User: The target is a cyclic nucleotide-binding domain-containing protein: MTTQIGLFRNARHVRDLAPGEVLFTVGDHGDAMFSVLEGSISLLDGDRLVEAVGPGGIIGELVLVEPGPRSLHAVATAPTRVAVVGEQEFHFLVQEHPSFALSVMKVMAERLRRNDATARGATPPASA

The starting minibinder is: SELLFNLLMAMIAYPDASAEEIIEEMKSNPAQRELRKDLGMTEEEFEEMARREHERLEKHKAQ

Co-folded model of the target and the binder:
Amino acid sequence: MTTQIGLFRNARHVRDLAPGEVLFTVGDHGDAMFSVLEGSISLLDGDRLVEAVGPGGIIGELVLVEPGPRSLHAVATAPTRVAVVGEQEFHFLVQEHPSFALSVMKVMAERLRRNDATARGATPPASA
Amino acid sequence: SELLFNLLMAMIAYPDASAEEIIEEMKSNPAQRELRKDLGMTEEEFEEMARREHERLEKHKAQ
Repeated sequence: MTTQIGLFRNARHVRDLAPGEVLFTVGDHGDAMFSVLEGSISLLDGDRLVEAVGPGGIIGELVLVEPGPRSLHAVATAPTRVAVVGEQEFHFLVQEHPSFALSVMKVMAERLRRNDATARGATPPASA
Repeated sequence: SELLFNLLMAMIAYPDASAEEIIEEMKSNPAQRELRKDLGMTEEEFEEMARREHERLEKHKAQ
């Protein structure tokens, strides 16, 4: 994402959310991922809390890896600020910083392991 | 590392901020200070890394 006028001031780089405010819902078209700078976002599957994501955490990365609608609800549970990473910035970061790509993969792996542990009745490990 | 990730996110979030503004913000944050300590990174090493990454992102934005 890049524009000429007021370049990064007019782009979606930061979103501020009040408690209870929705970042996105199931079925929304998504073209960005988010990282929590301050506060907390809860990921919900229907009524079920899947994960609470705090500072440094990643949200909504799947649509940048595999295009499609949002699969979860994301709701702020505290005064929250998120960085907005669009497709162009995501691709730049992956190209310039393989460690950024590994960070995203780590989050995806942890979420996959949590699902596996829950299916076996084990206590899920804490996620970052 | 988590520190690099946080630096990159700060620069994306605040594209009009100078390298020095980003550095000051992260130096004053207790959680970021702990990450630097865990890595054995000096303040000067962090500042050099942040300036290098800020310049790289600025070059990308100019393309």

Model: Every structure and binding outcome here is a prediction from modeling, not a measurement.

User: Is the H60F variant a stronger or weaker binder than the starting design, our first reference?

Model: Stronger, by prediction. In binder helix 4, His60 rests against target Phe92, while Phe60 keeps that contact and also reaches target Gln88. A less polar ring probably makes a better partner for the target's aromatic side chain. H60F joins the reference.

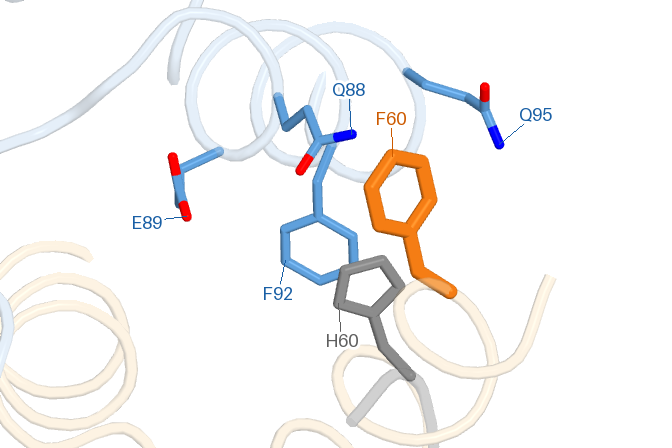
H60F near target Gln88 and Phe92, with the old side chain gray, the new one orange and target residues blue. Dashes in these pictures mark polar contacts in a single prediction; only those that persist from model to model count as bonds in the text.

User: Which better describes A13T: a stronger binder than the reference, or a weaker one?

Model: A far weaker one, as modeled. Binder Ala13, in helix 1, touches target Ala83 and forms a backbone-to-backbone hydrogen bond with target His13. Threonine bonds to target Arg12 instead, and binder Tyr14 and Pro15 lose packing contacts. Its branched side chain may push this segment out of register. Alanine stays.

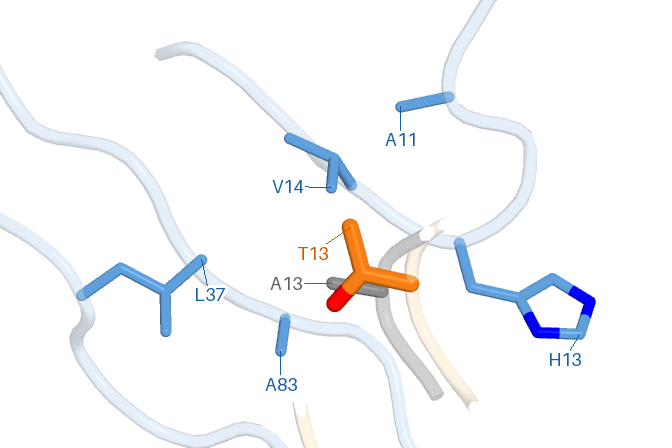
A13T near target His13, Val14 and Ala83.

User: If D16N were made, would binding suffer?

Model: No, it is expected to hold steady. This binder loop residue trades contact with target Asn10 for target Ala11, and its negative charge seems dispensable. The reference keeps aspartate.

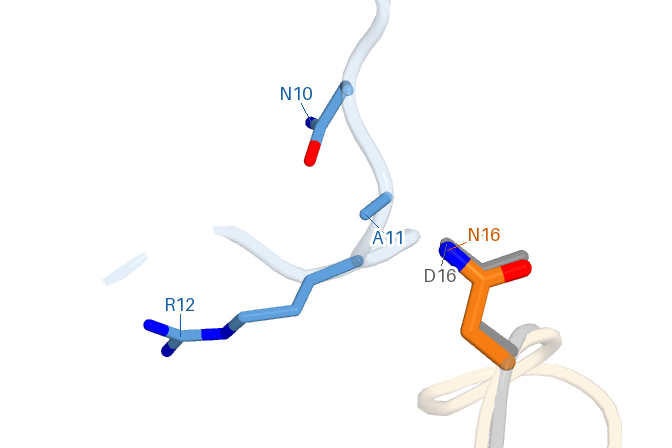
D16N beside target Asn10, Ala11 and Arg12.

User: Would you keep the M9E variant or drop it?

Model: Drop it; predicted binding suffers badly. Met9, in binder helix 1, lies against target Ser35 and Leu93. With glutamate, the binder cannot be placed reliably, so there are no new contacts to compare. Burying a charge in a largely nonpolar spot is a plausible cause.

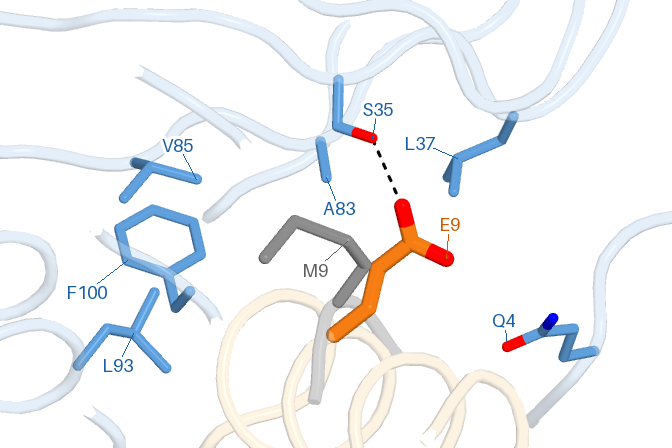
M9E among target Ser35, Val85 and Leu93.

User: Does the E53K variant bind less or more avidly than the reference?

Model: More avidly, in the model. Glu53, in binder helix 4, hydrogen-bonds to target His97, whereas lysine forms a salt bridge with target Glu96. Binder Ser1 and Phe5 also pick up contacts with that histidine. Putting a positive charge beside the acidic target residue likely explains the gain. E53K is carried forward with H60F.

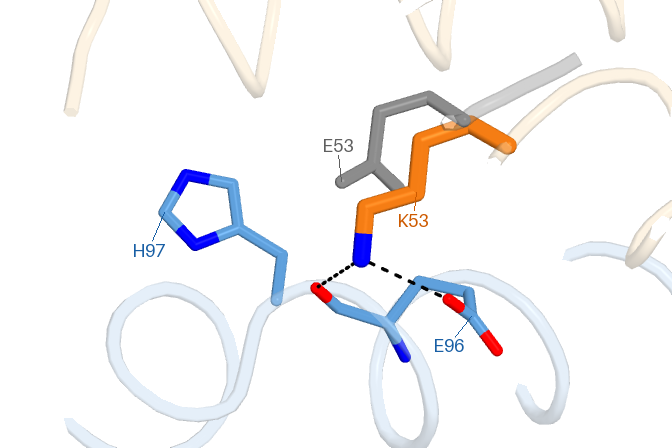
E53K beside target Glu96 and His97.

User: Is E25A stronger or weaker than this new reference?

Model: Neither; it is predicted to be about on par. Glu25, in binder helix 2, touches target Thr2 and Ile5 and hydrogen-bonds to the backbone of target Thr3. Alanine retains only the isoleucine contact, suggesting that the others add little. Glutamate stays.

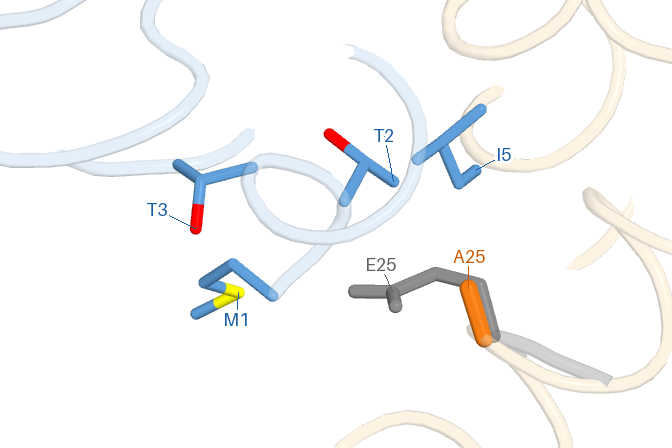
E25A near target Thr2, Thr3 and Ile5.

User: Is the L57W variant better described as a stronger binder or a weaker one?

Model: A stronger binder, computationally. Leu57, in binder helix 4, meets target Phe92, and tryptophan extends the contact to target Glu89. The backbone bond between binder Ala13 and target His13 also appears. The broad indole ring probably covers this target helix more fully. The reference now includes L57W.

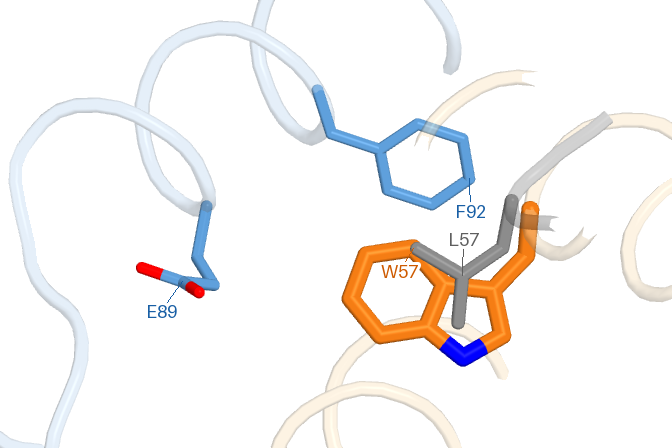
L57W beside target Glu89 and Phe92.

User: Would binding suffer with F60V?

Model: Yes, it is predicted to suffer. Binder Phe60 spans target Gln88 and Phe92. Valine still touches the glutamine and adds a backbone hydrogen bond to it, but seems too short to reach the target's aromatic ring. Phenylalanine stays.

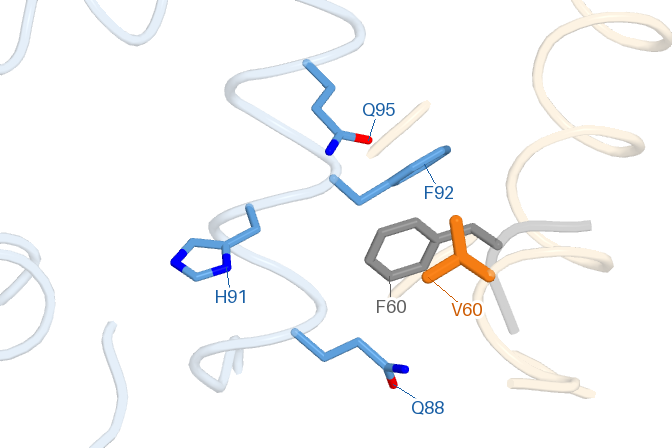
F60V near target Gln88 and Phe92.

User: Should Y14L be kept or dropped?

Model: Dropped; modeled binding weakens. From the binder loop after helix 1, Tyr14 lies against target Arg12 and Val14 and hydrogen-bonds to target Arg81. Leucine makes no lasting target contact, which suggests that hydrophobicity cannot replace tyrosine's reach, flat ring and hydroxyl.

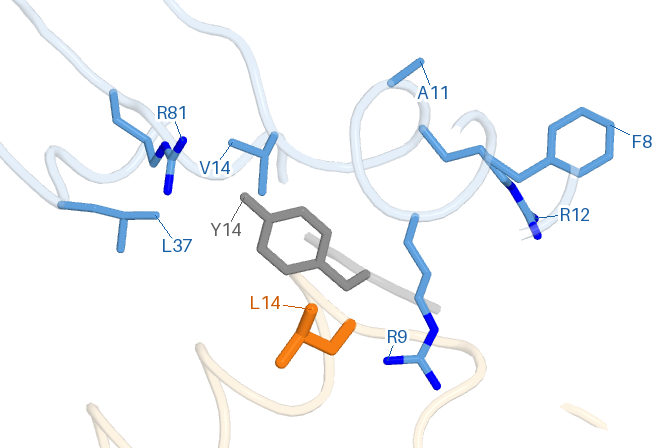
Y14L among target Arg12, Val14 and Arg81.

User: Does E21N bind the target less or more avidly?

Model: About equally avidly, by prediction. Glu21, in binder helix 2, touches target Leu7 and forms a salt bridge with target Arg9, while asparagine has no consistent partner. Competition from water may leave that ion pair worth little. The reference is unchanged.

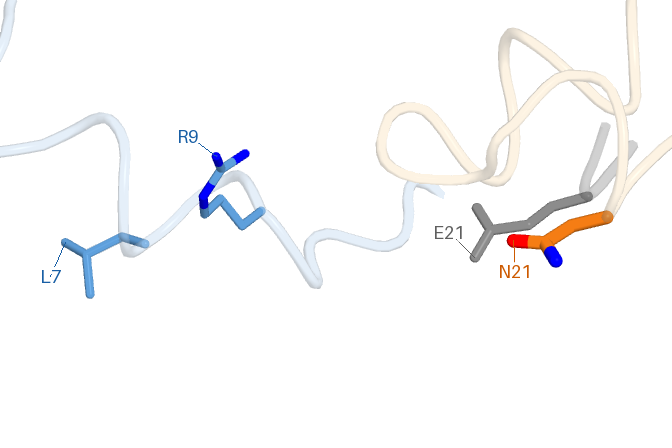
E21N beside target Leu7 and Arg9.

User: Is the I12V variant stronger or weaker than the reference?

Model: Neither; its computed binding is comparable. In binder helix 1, both isoleucine and valine contact target Glu89 and Leu93. The smaller branched side chain appears sufficient, even though binder Phe5 loses some packing. Isoleucine is retained.

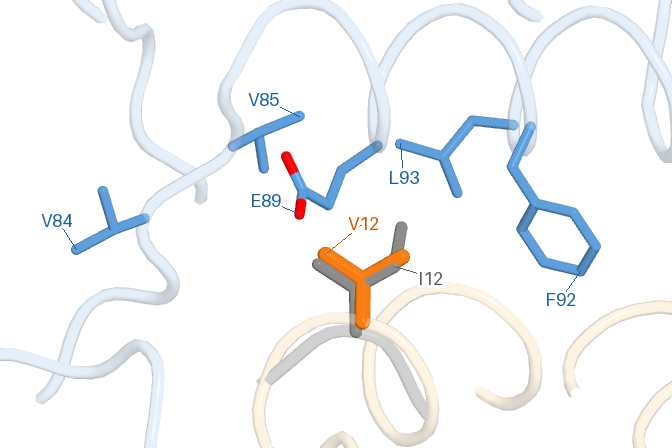
I12V near target Glu89 and Leu93.

User: Which fits L8Y better: a stronger binder or a weaker one?

Model: A weaker one, as predicted. Leu8, in binder helix 1, nestles among target Phe92, Leu93, Glu96 and His97. Tyrosine keeps these neighbors and hydrogen-bonds to the backbone of target Glu96, but binder Lys53 loses its salt bridge to that residue. The larger ring may crowd the site, so leucine stays.

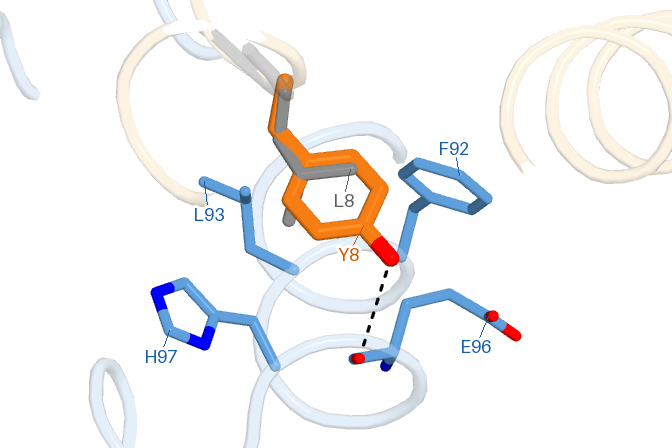
L8Y among target Phe92, Leu93, Glu96 and His97.

User: If the R56W substitution were made, would binding suffer?

Model: Yes, in the model it would. Arg56, in binder helix 4, lies against target Glu96 and forms a salt bridge with it. Tryptophan keeps the contact without the charge pairing. That difference need not be the cause, since a bulky, rigid ring may simply fit poorly here. Arginine stays.

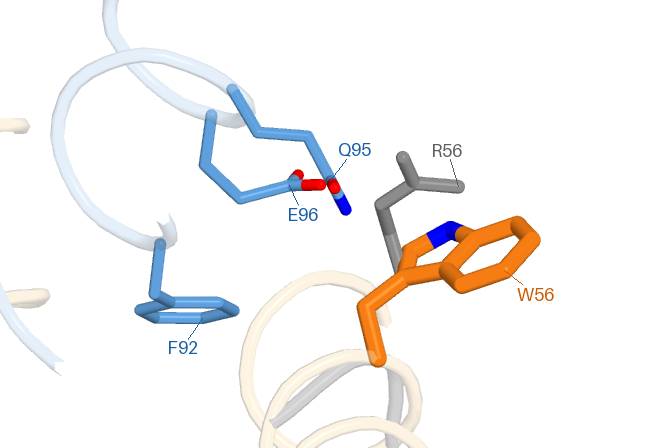
R56W near target Phe92, Gln95 and Glu96.

User: Would you keep L8A or drop it?

Model: Drop it; predicted binding falls sharply. Where binder Leu8 fills the space between target Phe92, Leu93, Glu96 and His97, alanine only grazes the surface, and binder Ser1 and Phe5 lose contacts too. It probably leaves a cavity. Taken with L8Y, this points to a site sized for leucine.

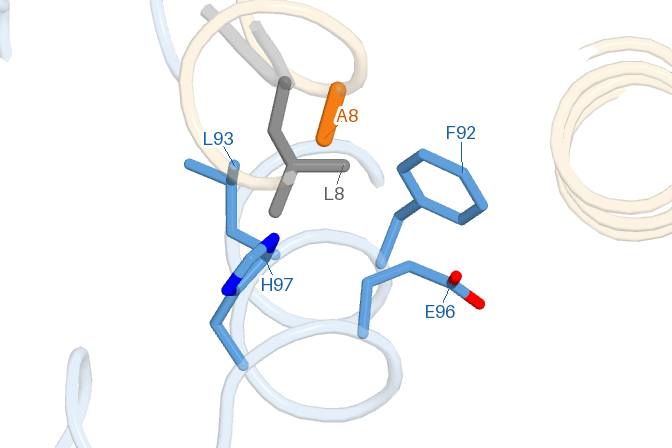
L8A among target Phe92, Leu93, Glu96 and His97.

User: Does the P15F variant bind less or more avidly than the reference?

Model: Far less avidly, by prediction. Pro15, in the binder loop, sits against target Ala11 and His13. The variant yields no trustworthy bound arrangement, so its contacts cannot explain the loss. Proline's compact, rigid ring may hold the loop in shape, and it stays.

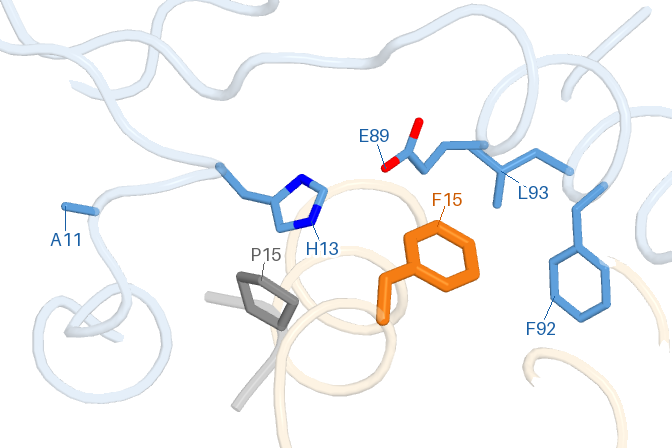
P15F with target Ala11, His13 and Phe92.

User: Is R56I a stronger or weaker binder?

Model: Neither; it is modeled as roughly level with the reference. Isoleucine touches target Glu96 but lacks the salt bridge made by binder Arg56. That bridge therefore looks dispensable, and tryptophan's penalty more likely reflects size or shape. The substitution is not adopted.

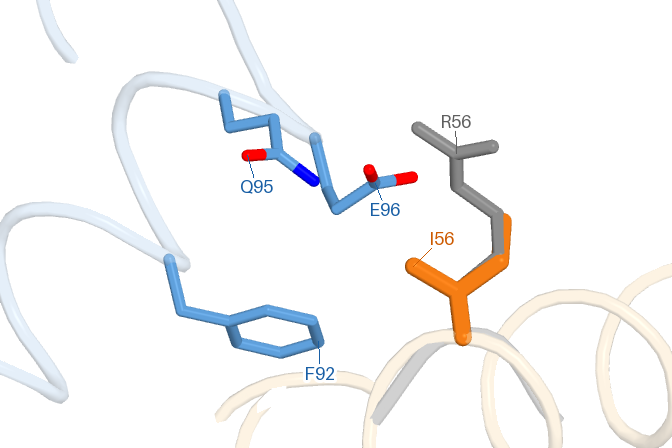
R56I near target Phe92, Gln95 and Glu96.

User: Which better describes Y14I: stronger than the reference, or weaker?

Model: Far weaker, in the prediction. The binder sits differently on the target, and its residue 14 leaves target Arg12, Val14 and Arg81 for target Glu89, Phe92 and Leu93. Neither aliphatic replacement preserves tyrosine's contacts, so tyrosine probably helps anchor the loop. It stays.

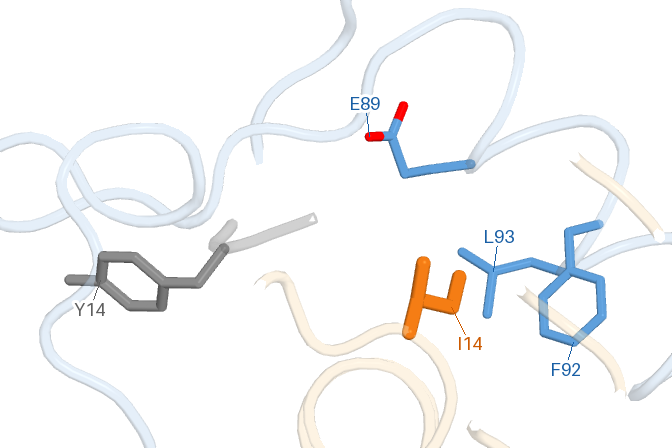
Y14I near target Glu89, Phe92 and Leu93, with the old binder laid onto the new pose.

User: Would binding suffer if A13V were made?

Model: Yes, it is expected to. As with threonine, the backbone bond from binder residue 13 moves from target His13 to target Arg12. Valine touches target Ala11, while binder Tyr14 loses its usual partners, including the hydrogen bond to target Arg81. Branching here seems to displace the loop, so alanine remains.

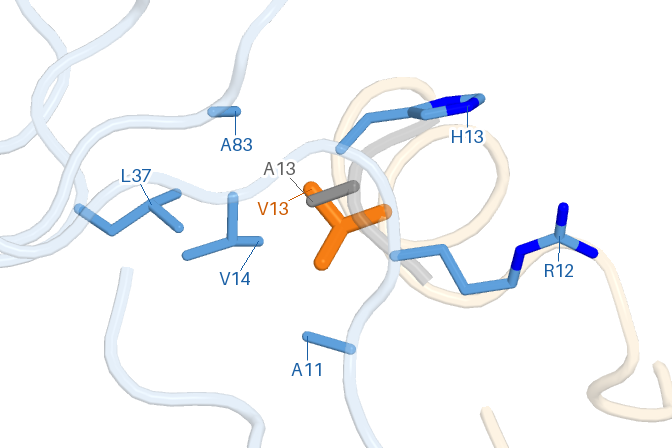
A13V near target Ala11, Arg12 and His13.

User: Would you keep the F60Y variant or drop it?

Model: Either way; predicted binding hardly shifts. Like phenylalanine, binder Tyr60 contacts target Gln88 and Phe92, and its added hydrogen bond to the glutamine's backbone brings no evident gain. The shared six-membered ring seems to be what matters. The reference keeps phenylalanine.

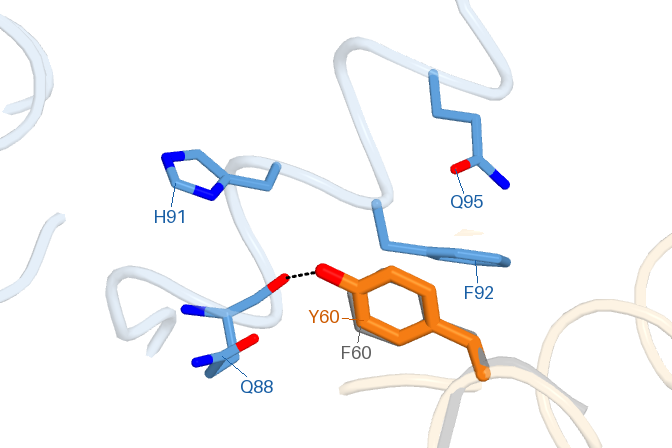
F60Y near target Gln88 and Phe92.

User: Which design is best overall?

Model: The one combining H60F, E53K and L57W, all in binder helix 4. It is predicted to bind far better than the starting design, with a confidently modeled interface.

Its sequence is: SELLFNLLMAMIAYPDASAEEIIEEMKSNPAQRELRKDLGMTEEEFEEMARRKHERWEKFKAQ

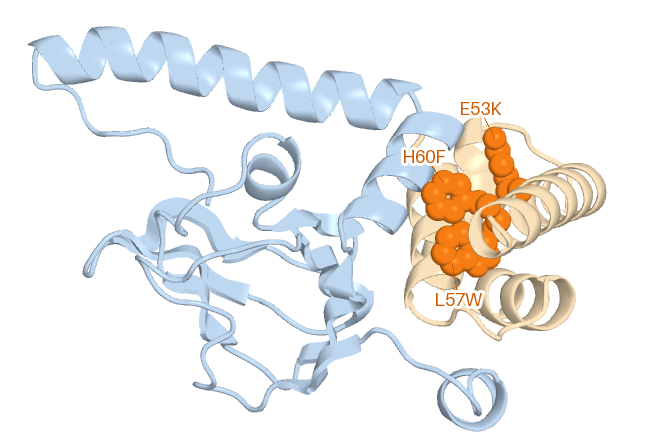
The final complex, with the target pale blue, the binder pale orange and the side chains from E53K, L57W and H60F as orange spheres.

User: What does this target want from a binder?

Model: The predictions favor close coverage of the target surface from Gln88 to His97. Binder helix 1 supplies the nonpolar core: leucine at 8, methionine at 9, and isoleucine or valine at 12, alongside the untested Phe5. Binder helix 4 does best with tryptophan at 57 and phenylalanine or tyrosine at 60 against target Phe92, plus lysine at 53 facing target Glu96.

They also favor binder Ala13, Tyr14 and Pro15 against the target stretch from Ala11 to Val14: a small residue for backbone pairing, a ring whose hydroxyl can reach target Arg81, and a rigid loop residue. The charged side chains at binder positions 16, 21, 25 and 56 each appear replaceable.

In the binder, the predictions argue against alanine or tyrosine at 8, a negative charge at 9, branching at 13, aliphatic residues at 14, large aromatic rings at 15 or 56, and a side chain as short as valine at 60.